# Side-chain preferences of a minibinder for the bacterial ribonuclease P protein

The binder covers a largely helical face of the bacterial ribonuclease P protein component, where arginines and lysines surround small nonpolar patches and an exposed strand edge.

Target sequence: MLPTRHRMRTSAQFSDTVRSGARSGRRNVVVSVRSTTEQASRVGFIVSKAVGNAVVRNKVKRRLRELAAVTVREHPAGLDVVVRALPAAAAAGWDELGRDYRDALHAALRKAR

Starting binder, 74 residues in three helices: DIEREIAREAIEDLDELIKEQGGNVSEEEIEDIVREALFEKFEESGDFAEYFTDEMFNRFVRILNDYLEERRRQ

Structure prediction before any mutation:
Amino acid sequence: MLPTRHRMRTSAQFSDTVRSGARSGRRNVVVSVRSTTEQASRVGFIVSKAVGNAVVRNKVKRRLRELAAVTVREHPAGLDVVVRALPAAAAAGWDELGRDYRDALHAALRKAR
Amino acid sequence: DIEREIAREAIEDLDELIKEQGGNVSEEEIEDIVREALFEKFEESGDFAEYFTDEMFNRFVRILNDYLEERRRQ
């Protein structure tokens, strides 16, 4: 579960992260990361409509929120992160989605440095 | 009209969740629906400034909350 203080809330935060952040993609996800000052890290989620209907997209989002909870425990401050699910995520198993998320996040963090 | 299209698509998503969850739809889920509908218009046009704003987000969240309230009264 992703705590409320770590949830990305505004359009400006999403836009700045997607447009200006360092980006890395895998089969199931694209991750964009921007370094911030010492504010609480925030994670936002976009699940493409090509993934499926609203119920399917909601399921994928819940999985990504569980993965992001680990990220904010490891990086409680200084990051804005946007996670975009790609169509393959609908059929991805938990381990596959988790590996793609972590690999994309790690690569994006390296680019953001 | 693009604004009517956004509202229609967002309401369709909300209806799908209402059916699946028995009307138990959270504020977070409404916000997610709206964010995804607005982001899709960015992907189609490439112009965040026109549609991907807090003003538009708040407007559509109000529309969806009003719709959910109406459905609950029925």

All structures and binding outcomes here are computed rather than measured. Each design modifies the incumbent, the best binder so far, and its substitutions are carried forward only if it takes that place. Residues belong to the binder unless assigned to the target.

## The loop and its flanking helices

Design 1 is p.Glu28Gly + p.Glu43Tyr + p.Asp54Leu. Glu28 forms salt bridges with target Arg7 and Arg65, Glu43 pairs with target Arg84, and Asp54 contacts target Thr10 and the Ser11 backbone. Introduced into the starting binder, the substitutions produce a predicted loss in binding. Tyr43 rests against target Val18 and Arg84, but Gly28 and Leu54 make no lasting contact, which probably outweighs the new packing.

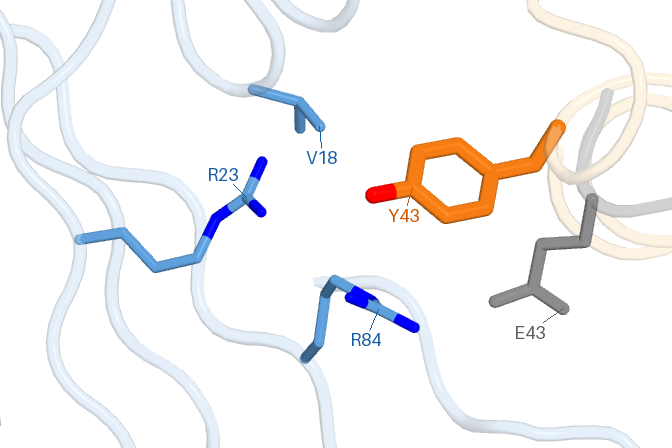
p.Glu43Tyr beside target Val18, Arg23 and Arg84, with the old side chain gray, the new one orange and target residues blue. These views use one predicted model apiece and draw its polar contacts as dashes; the text goes by what most predictions agree on, which may be fewer bonds.

Design 2, p.Ala49Asp + p.Thr53Asn, changes an alanine with no stable partner and a threonine whose backbone hydrogen-bonds to target Ser11. Against the incumbent, it is predicted to be a better binder. Asp49 forms a salt bridge with target Arg19, while Asn53 only grazes target Ser11. The new charge pair is a plausible cause, though not isolated. This design becomes the incumbent.

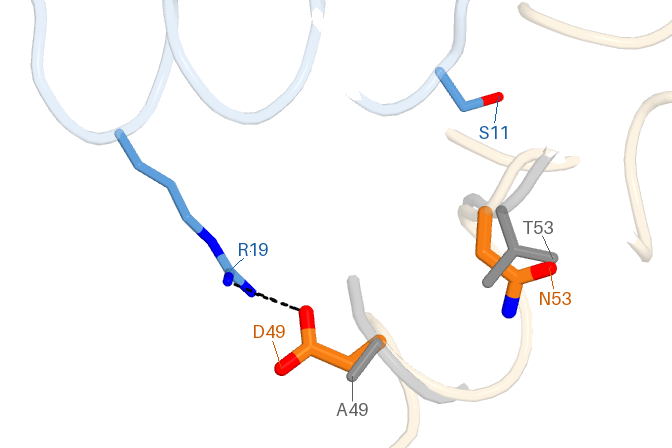
p.Thr53Asn + p.Ala49Asp with target Ser11 and Arg19.

## Helix 2 and its neighbours across the basic face

Design 3 is p.Leu17Met + p.Ala37Glu + p.Glu40Arg. Leu17 lies against target Ala54 and Val55. Ala37 brushes target Lys49, which Glu40 engages through packing and a hydrogen bond to its backbone. In the model, the changes render the binder far less sticky toward the target. Met17 additionally reaches target Asn58 and Glu37 pairs with target Lys49, but Arg40 loses the hydrogen bond and sets a positive charge beside that lysine, both possible costs.

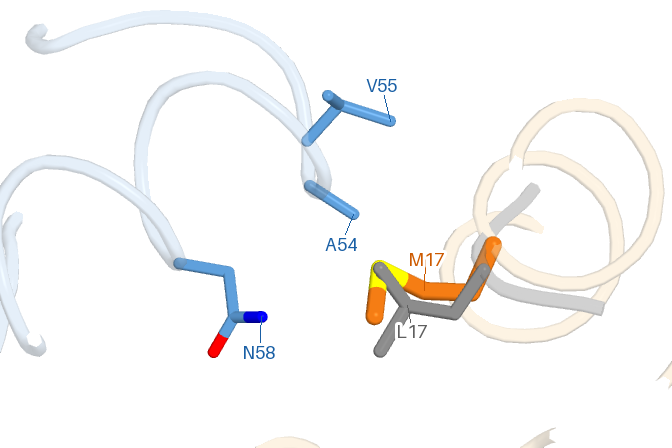
p.Leu17Met with target Ala54, Val55 and Asn58.

Design 4 is p.Glu28Gln + p.Glu29Tyr + p.Phe52His. Glu28 pairs with target Arg7 and Arg65, Glu29 hydrogen-bonds to target Asn58, and Phe52 covers target Ser11, Phe14 and Ser15. If these substitutions are introduced, binding is expected to weaken greatly. Gln28 still contacts target Arg7 but forms no salt bridges, Tyr29 trades its hydrogen bond for packing, and His52 loses target Ser15. Poorer nonpolar cover from position 52 may contribute.

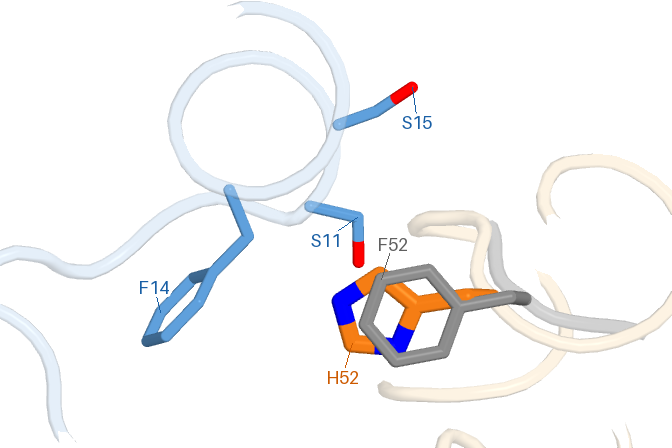
p.Phe52His with target Ser11, Phe14 and Ser15.

Design 5, p.Arg35Met + p.Glu40Trp + p.Phe52Leu, again alters the partners of target Lys49 and Ser15, along with Arg35, which hydrogen-bonds to the target's Arg9 backbone and leans on its Phe14. The variant shows much poorer predicted binding. Met35 keeps the packing without that bond, Leu52 loses target Phe14, and Trp40 contacts target Val47, Lys49 and Arg57. A looser hold around target Phe14 is a likely explanation.

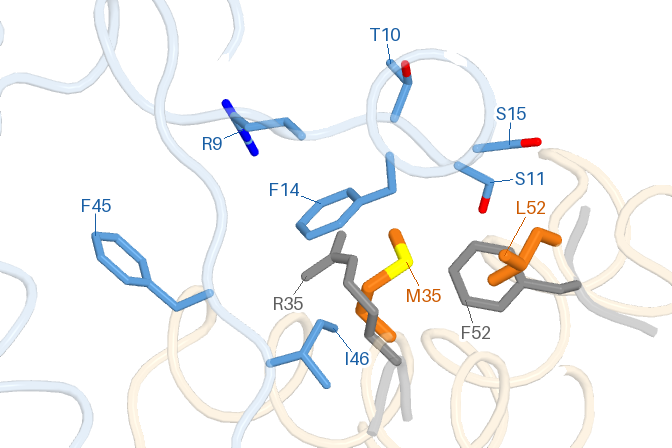
p.Arg35Met + p.Phe52Leu with target Arg9, Ser11, Phe14 and Ser15.

Design 6 is p.Glu31Tyr + p.Phe48Asp + p.Phe57Ser. Glu31 pairs with target Arg9, Phe48 rests on target Arg19, and Phe57 skims target Arg9 and Ser11. In the computational screen, the set is predicted to leave binding about unchanged. Tyr31 disengages, and Asp48 and Ser57 make only glancing contact. New contacts from Phe42 to target Ser15 and from the Asp47 backbone to target Arg19 may compensate.

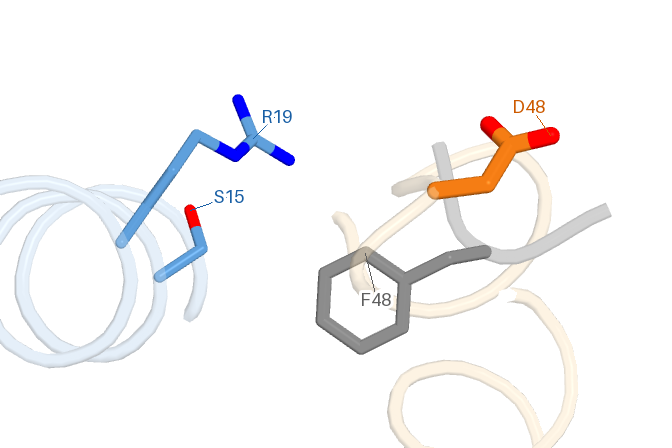
p.Phe48Asp with target Ser15 and Arg19.

Design 7 is p.Arg35Lys + p.Glu36Tyr + p.Asp54Glu. The original residues hydrogen-bond to the target backbone at Arg9, Val47 and Ser11 respectively, and Glu36 also pairs with target Arg57 and Lys61. Introduced into the incumbent, the set produces a large predicted loss in binding. Glu54 keeps its bond, whereas Lys35 and Tyr36 retain only packing. Lysine may be unable to mimic arginine's branched hydrogen-bonding head, and tyrosine removes a charge suited to this basic site.

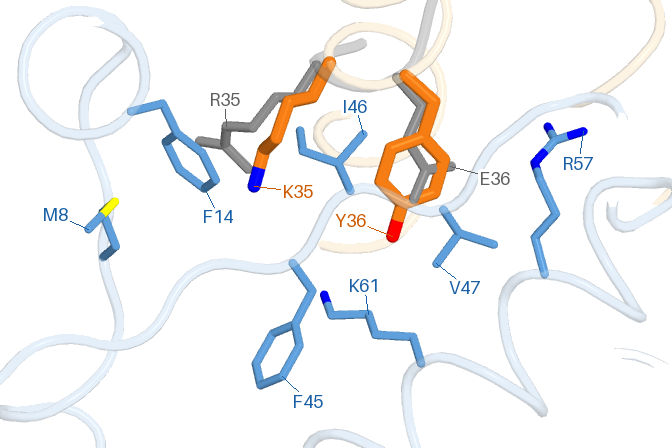
p.Glu36Tyr + p.Arg35Lys with target Phe14, Ile46, Val47, Arg57 and Lys61.

Design 8, p.Glu16Tyr + p.Arg35Phe + p.Glu40Asp, replaces residues that hydrogen-bond to the target backbone at Ala54, Arg9 and Lys49 respectively. Against the incumbent, it is predicted to be a far poorer binder. The complex cannot be modelled reliably, so contacts offer no explanation.

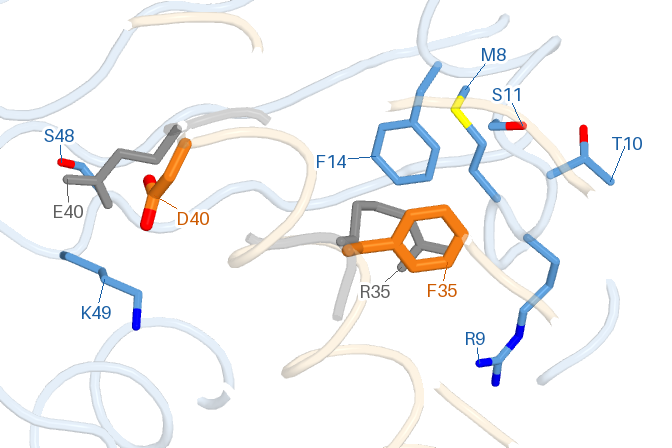
p.Arg35Phe + p.Glu40Asp with target Arg9, Phe14, Ser48 and Lys49.

## Around the target's strand edge and Val55

Design 9, p.Glu20Asp + p.Tyr67His, shortens a glutamate lying on target Val55 and replaces a tyrosine with no regular target contact. In the model, this renders the binder scarcely more or less sticky. Asp20 still reaches the valine and His67 remains unengaged, suggesting that either acid serves at position 20.

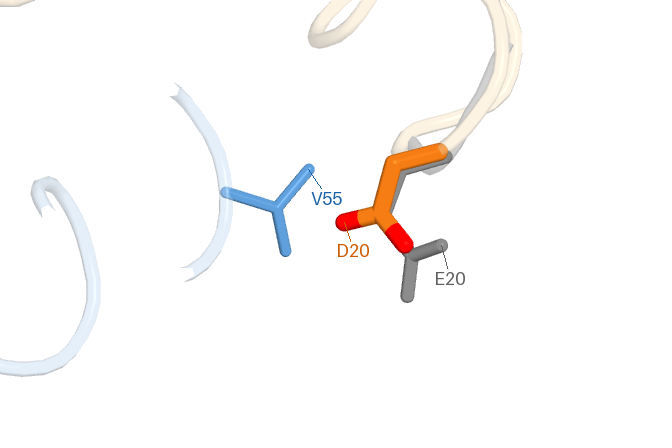
p.Glu20Asp with target Val55.

Design 10 is p.Asp1Ser + p.Glu40Asp + p.Glu44Gly. Of these residues, only Glu40 consistently touches the target, at Lys49. With the substitutions in place, binding is expected to improve. Asp40 stays against the lysine without the backbone hydrogen bond, and Ser1 and Gly44 find no partner, so the contacts do not explain the gain. All three pass into the new incumbent.

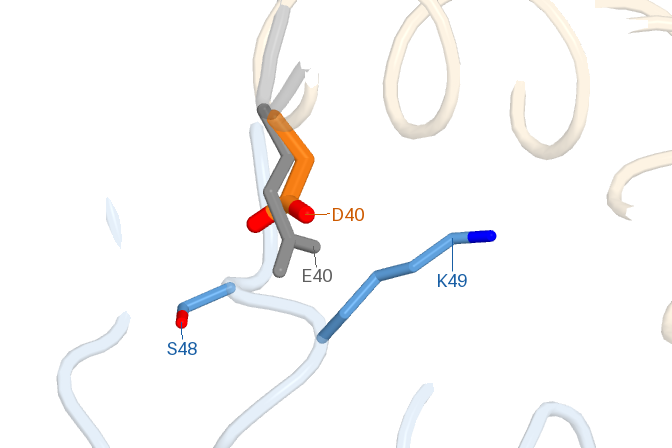
p.Glu40Asp with target Ser48 and Lys49.

Design 11 is p.Glu20Asp + p.Glu36Asp + p.Ala37Arg. Glu20 touches target Val55, Glu36 spans target Ile46, Val47, Arg57 and Lys61, and Ala37 grazes target Lys49. The variant shows better predicted binding and becomes the incumbent. Asp20 keeps its contact, and Asp36 retains the bond to the target's Val47 backbone and the salt bridge to its Lys61. Arg37 approaches target Lys49 and Arg57 despite their like charge. Design 9 points away from position 20 as the cause, but the contacts leave the improvement unexplained.

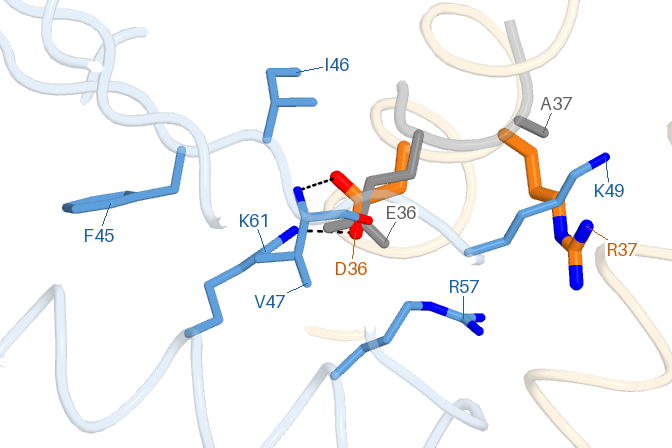
p.Glu36Asp + p.Ala37Arg with target Val47, Lys49, Arg57 and Lys61.

Design 12 is p.Asp32Glu + p.Arg35Leu + p.Asp36Val. Asp32 lies against target Lys61 and pairs with target Arg65, while Arg35 and Asp36 hold the target backbone at Arg9 and Val47. In the screen, the set is predicted to weaken binding sharply. Glu32 moves its salt bridge to target Lys61, Leu35 keeps only target Phe14, and Val36 hardly reaches the target. Nonpolar side chains cannot supply the central hydrogen bonds, which probably accounts for much of the loss.

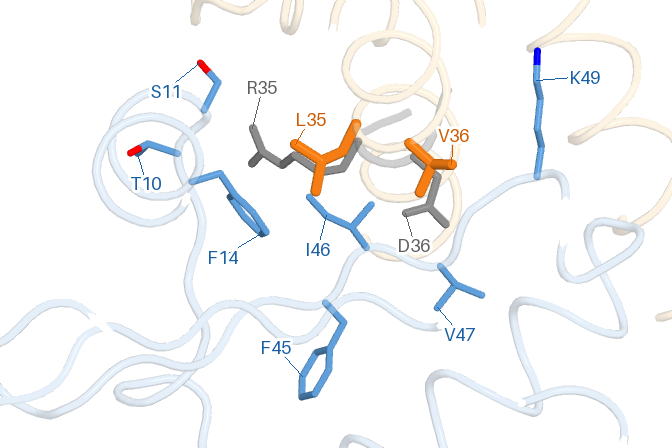
p.Arg35Leu + p.Asp36Val with target Ser11, Phe14, Val47 and Lys49.

Design 13 is p.Arg35Glu + p.Arg37Val + p.Phe39Gln. Arg35 contacts target Arg9, Ser11 and Phe14, Arg37 sits near target Lys49 and Arg57, and Phe39 covers target Val18 and Ile46. Introduced into the incumbent, the changes produce a large computed loss in binding. The binder shifts: Glu35 pairs with target Lys61, Val37 disengages, and Gln39 meets target Phe14, Ile46 and the Phe45 backbone. Reversing a charge and removing an aromatic ring may together unseat helix 2.

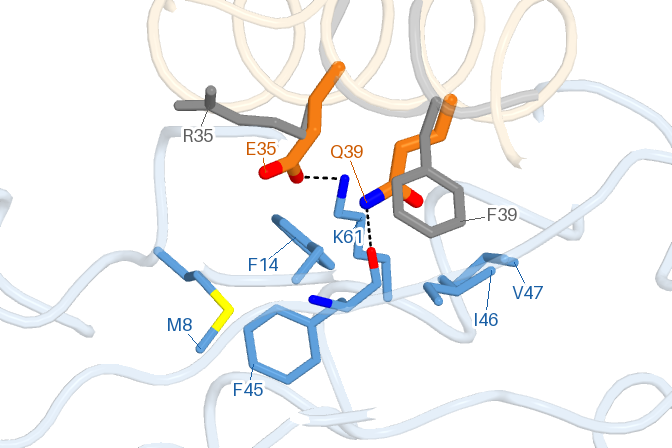
p.Arg35Glu + p.Phe39Gln with target Phe14, Phe45, Ile46 and Lys61, the old binder superposed on the new pose.

## The target's two helices and adjoining residues

Design 14 is p.Asp49Leu + p.Phe52Leu. Asp49 pairs with target Arg19, and Phe52 lies across target Ser11, Phe14 and Ser15. Against the incumbent, this is predicted to be a poorer binder. Both leucines merely brush the surface, suggesting that hydrophobicity alone does not replace a charge pair and a broad ring.

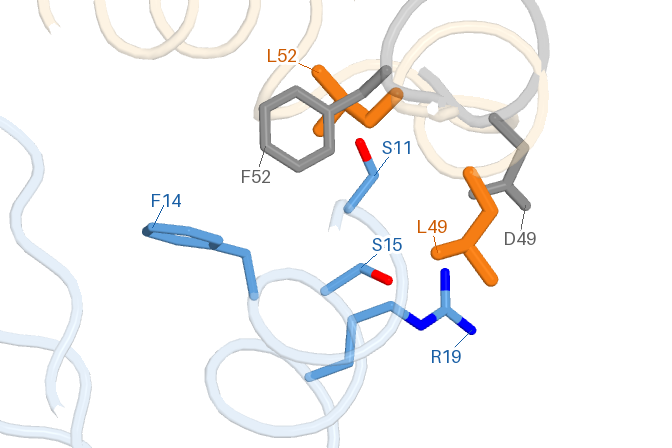
p.Phe52Leu + p.Asp49Leu with target Ser11, Phe14, Ser15 and Arg19.

Design 15, p.Glu28Leu + p.Glu29Gln, neutralizes the salt-bridge partner of target Arg7 and Arg65 and a hydrogen-bond partner of target Asn58. In the model, it leaves the binder about as sticky as before. Leu28 lies against both arginines and Gln29 keeps the hydrogen bond. Packing may therefore matter more than charge at position 28, consistent with the lesser contact made by glycine and glutamine.

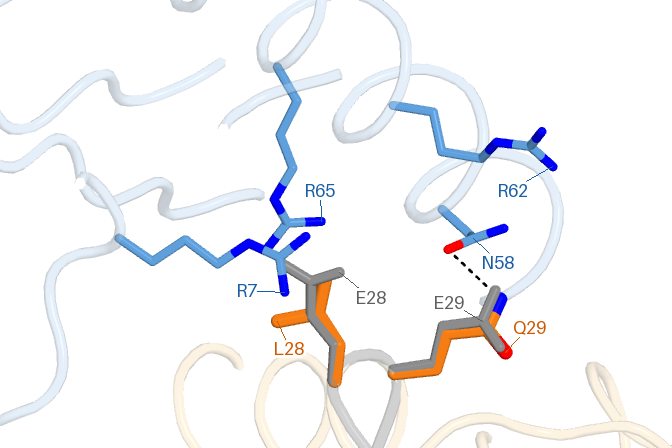
p.Glu28Leu + p.Glu29Gln with target Arg7, Asn58, Arg62 and Arg65.

Design 16 is p.Asp20Glu + p.Gln21Asn + p.Asp36Glu. Asp20 touches target Val55, Gln21 hydrogen-bonds to target Asn58, and Asp36 holds target Val47 and Lys61. If these substitutions are made, binding is expected to weaken. Glu20 keeps its contact and Glu36 regains target Ile46 and Arg57, but Asn21 loses its partner, and Asn53 and Asp54 each give up a bond to target Ser11. The shorter amide, the longer acid at position 36, or both may be responsible.

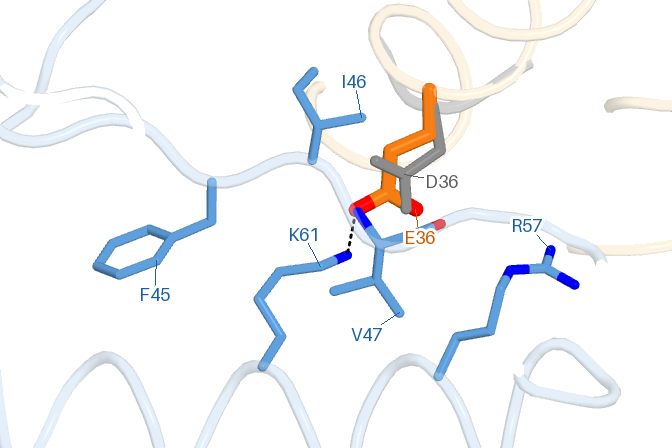
p.Asp36Glu with target Ile46, Val47, Arg57 and Lys61.

Design 17 is p.Glu31Asp + p.Asp32Ala + p.Phe57Trp. Glu31 and Asp32 pair with target Arg9 and Arg65 respectively, and Phe57 skims target Ser11. The variant shows poorer predicted binding. Both salt bridges disappear, Ala32 still touches target Lys61, and Trp57 stays marginal. Because design 6 tolerates the loss of Glu31, position 32 is the likelier cause.

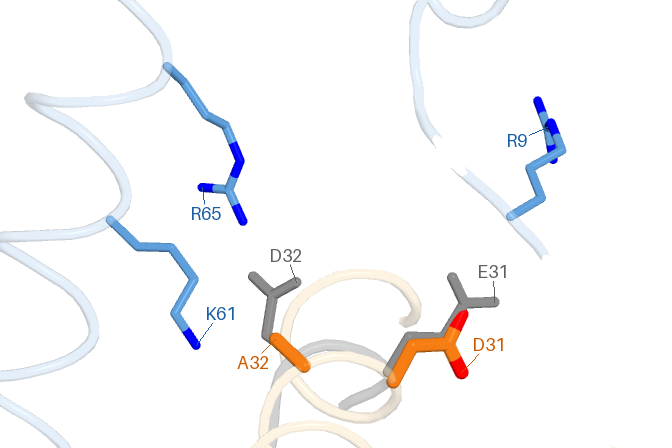
p.Asp32Ala + p.Glu31Asp with target Arg9, Lys61 and Arg65.

## The interface as a whole

The best binder overall is design 11, which is predicted to bind far better than the starting binder, with a confidently modelled interface. It carries p.Asp1Ser + p.Glu20Asp + p.Glu36Asp + p.Ala37Arg + p.Glu40Asp + p.Glu44Gly + p.Ala49Asp + p.Thr53Asn.

Final sequence: SIEREIAREAIEDLDELIKDQGGNVSEEEIEDIVRDRLFDKFEGSGDFDEYFNDEMFNRFVRILNDYLEERRRQ

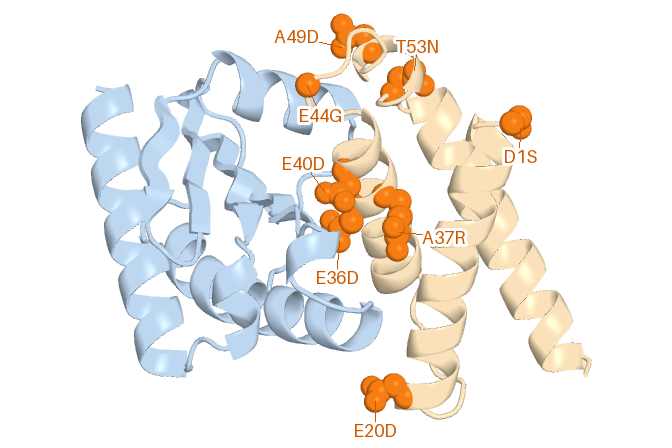
The final complex, with the target pale blue, the binder pale orange and side chains that differ from the start as orange spheres.

Since every design combines substitutions, preferences at single positions are inferences. The predictions most consistently favor arginine at position 35, where it both hydrogen-bonds to the target's Arg9 backbone and lies against its Phe14; every design replacing it fares far worse. They also favor acids facing the target's basic residues: Asp36 at target Lys61 and the Val47 backbone, Asp32 at target Arg65, Asp40 beside target Lys49, and Asp49 at target Arg19. Phenylalanines at positions 39 and 52 cover the patch formed by target Phe14, Val18 and Ile46, while Leu17 and Gln21 meet the target around Val55 and Asn58.

Positions 20, 31, 48, 57 and 67 appear more tolerant, and positions 28 and 29 can lose their charge if packing and hydrogen bonding survive. Charge matching is not absolute, as Arg37 shows. The predictions chiefly argue against replacing Arg35, placing uncharged residues at 32 or 36, enlarging residue 40, or exchanging the phenylalanines at 39 and 52 for smaller or more polar side chains.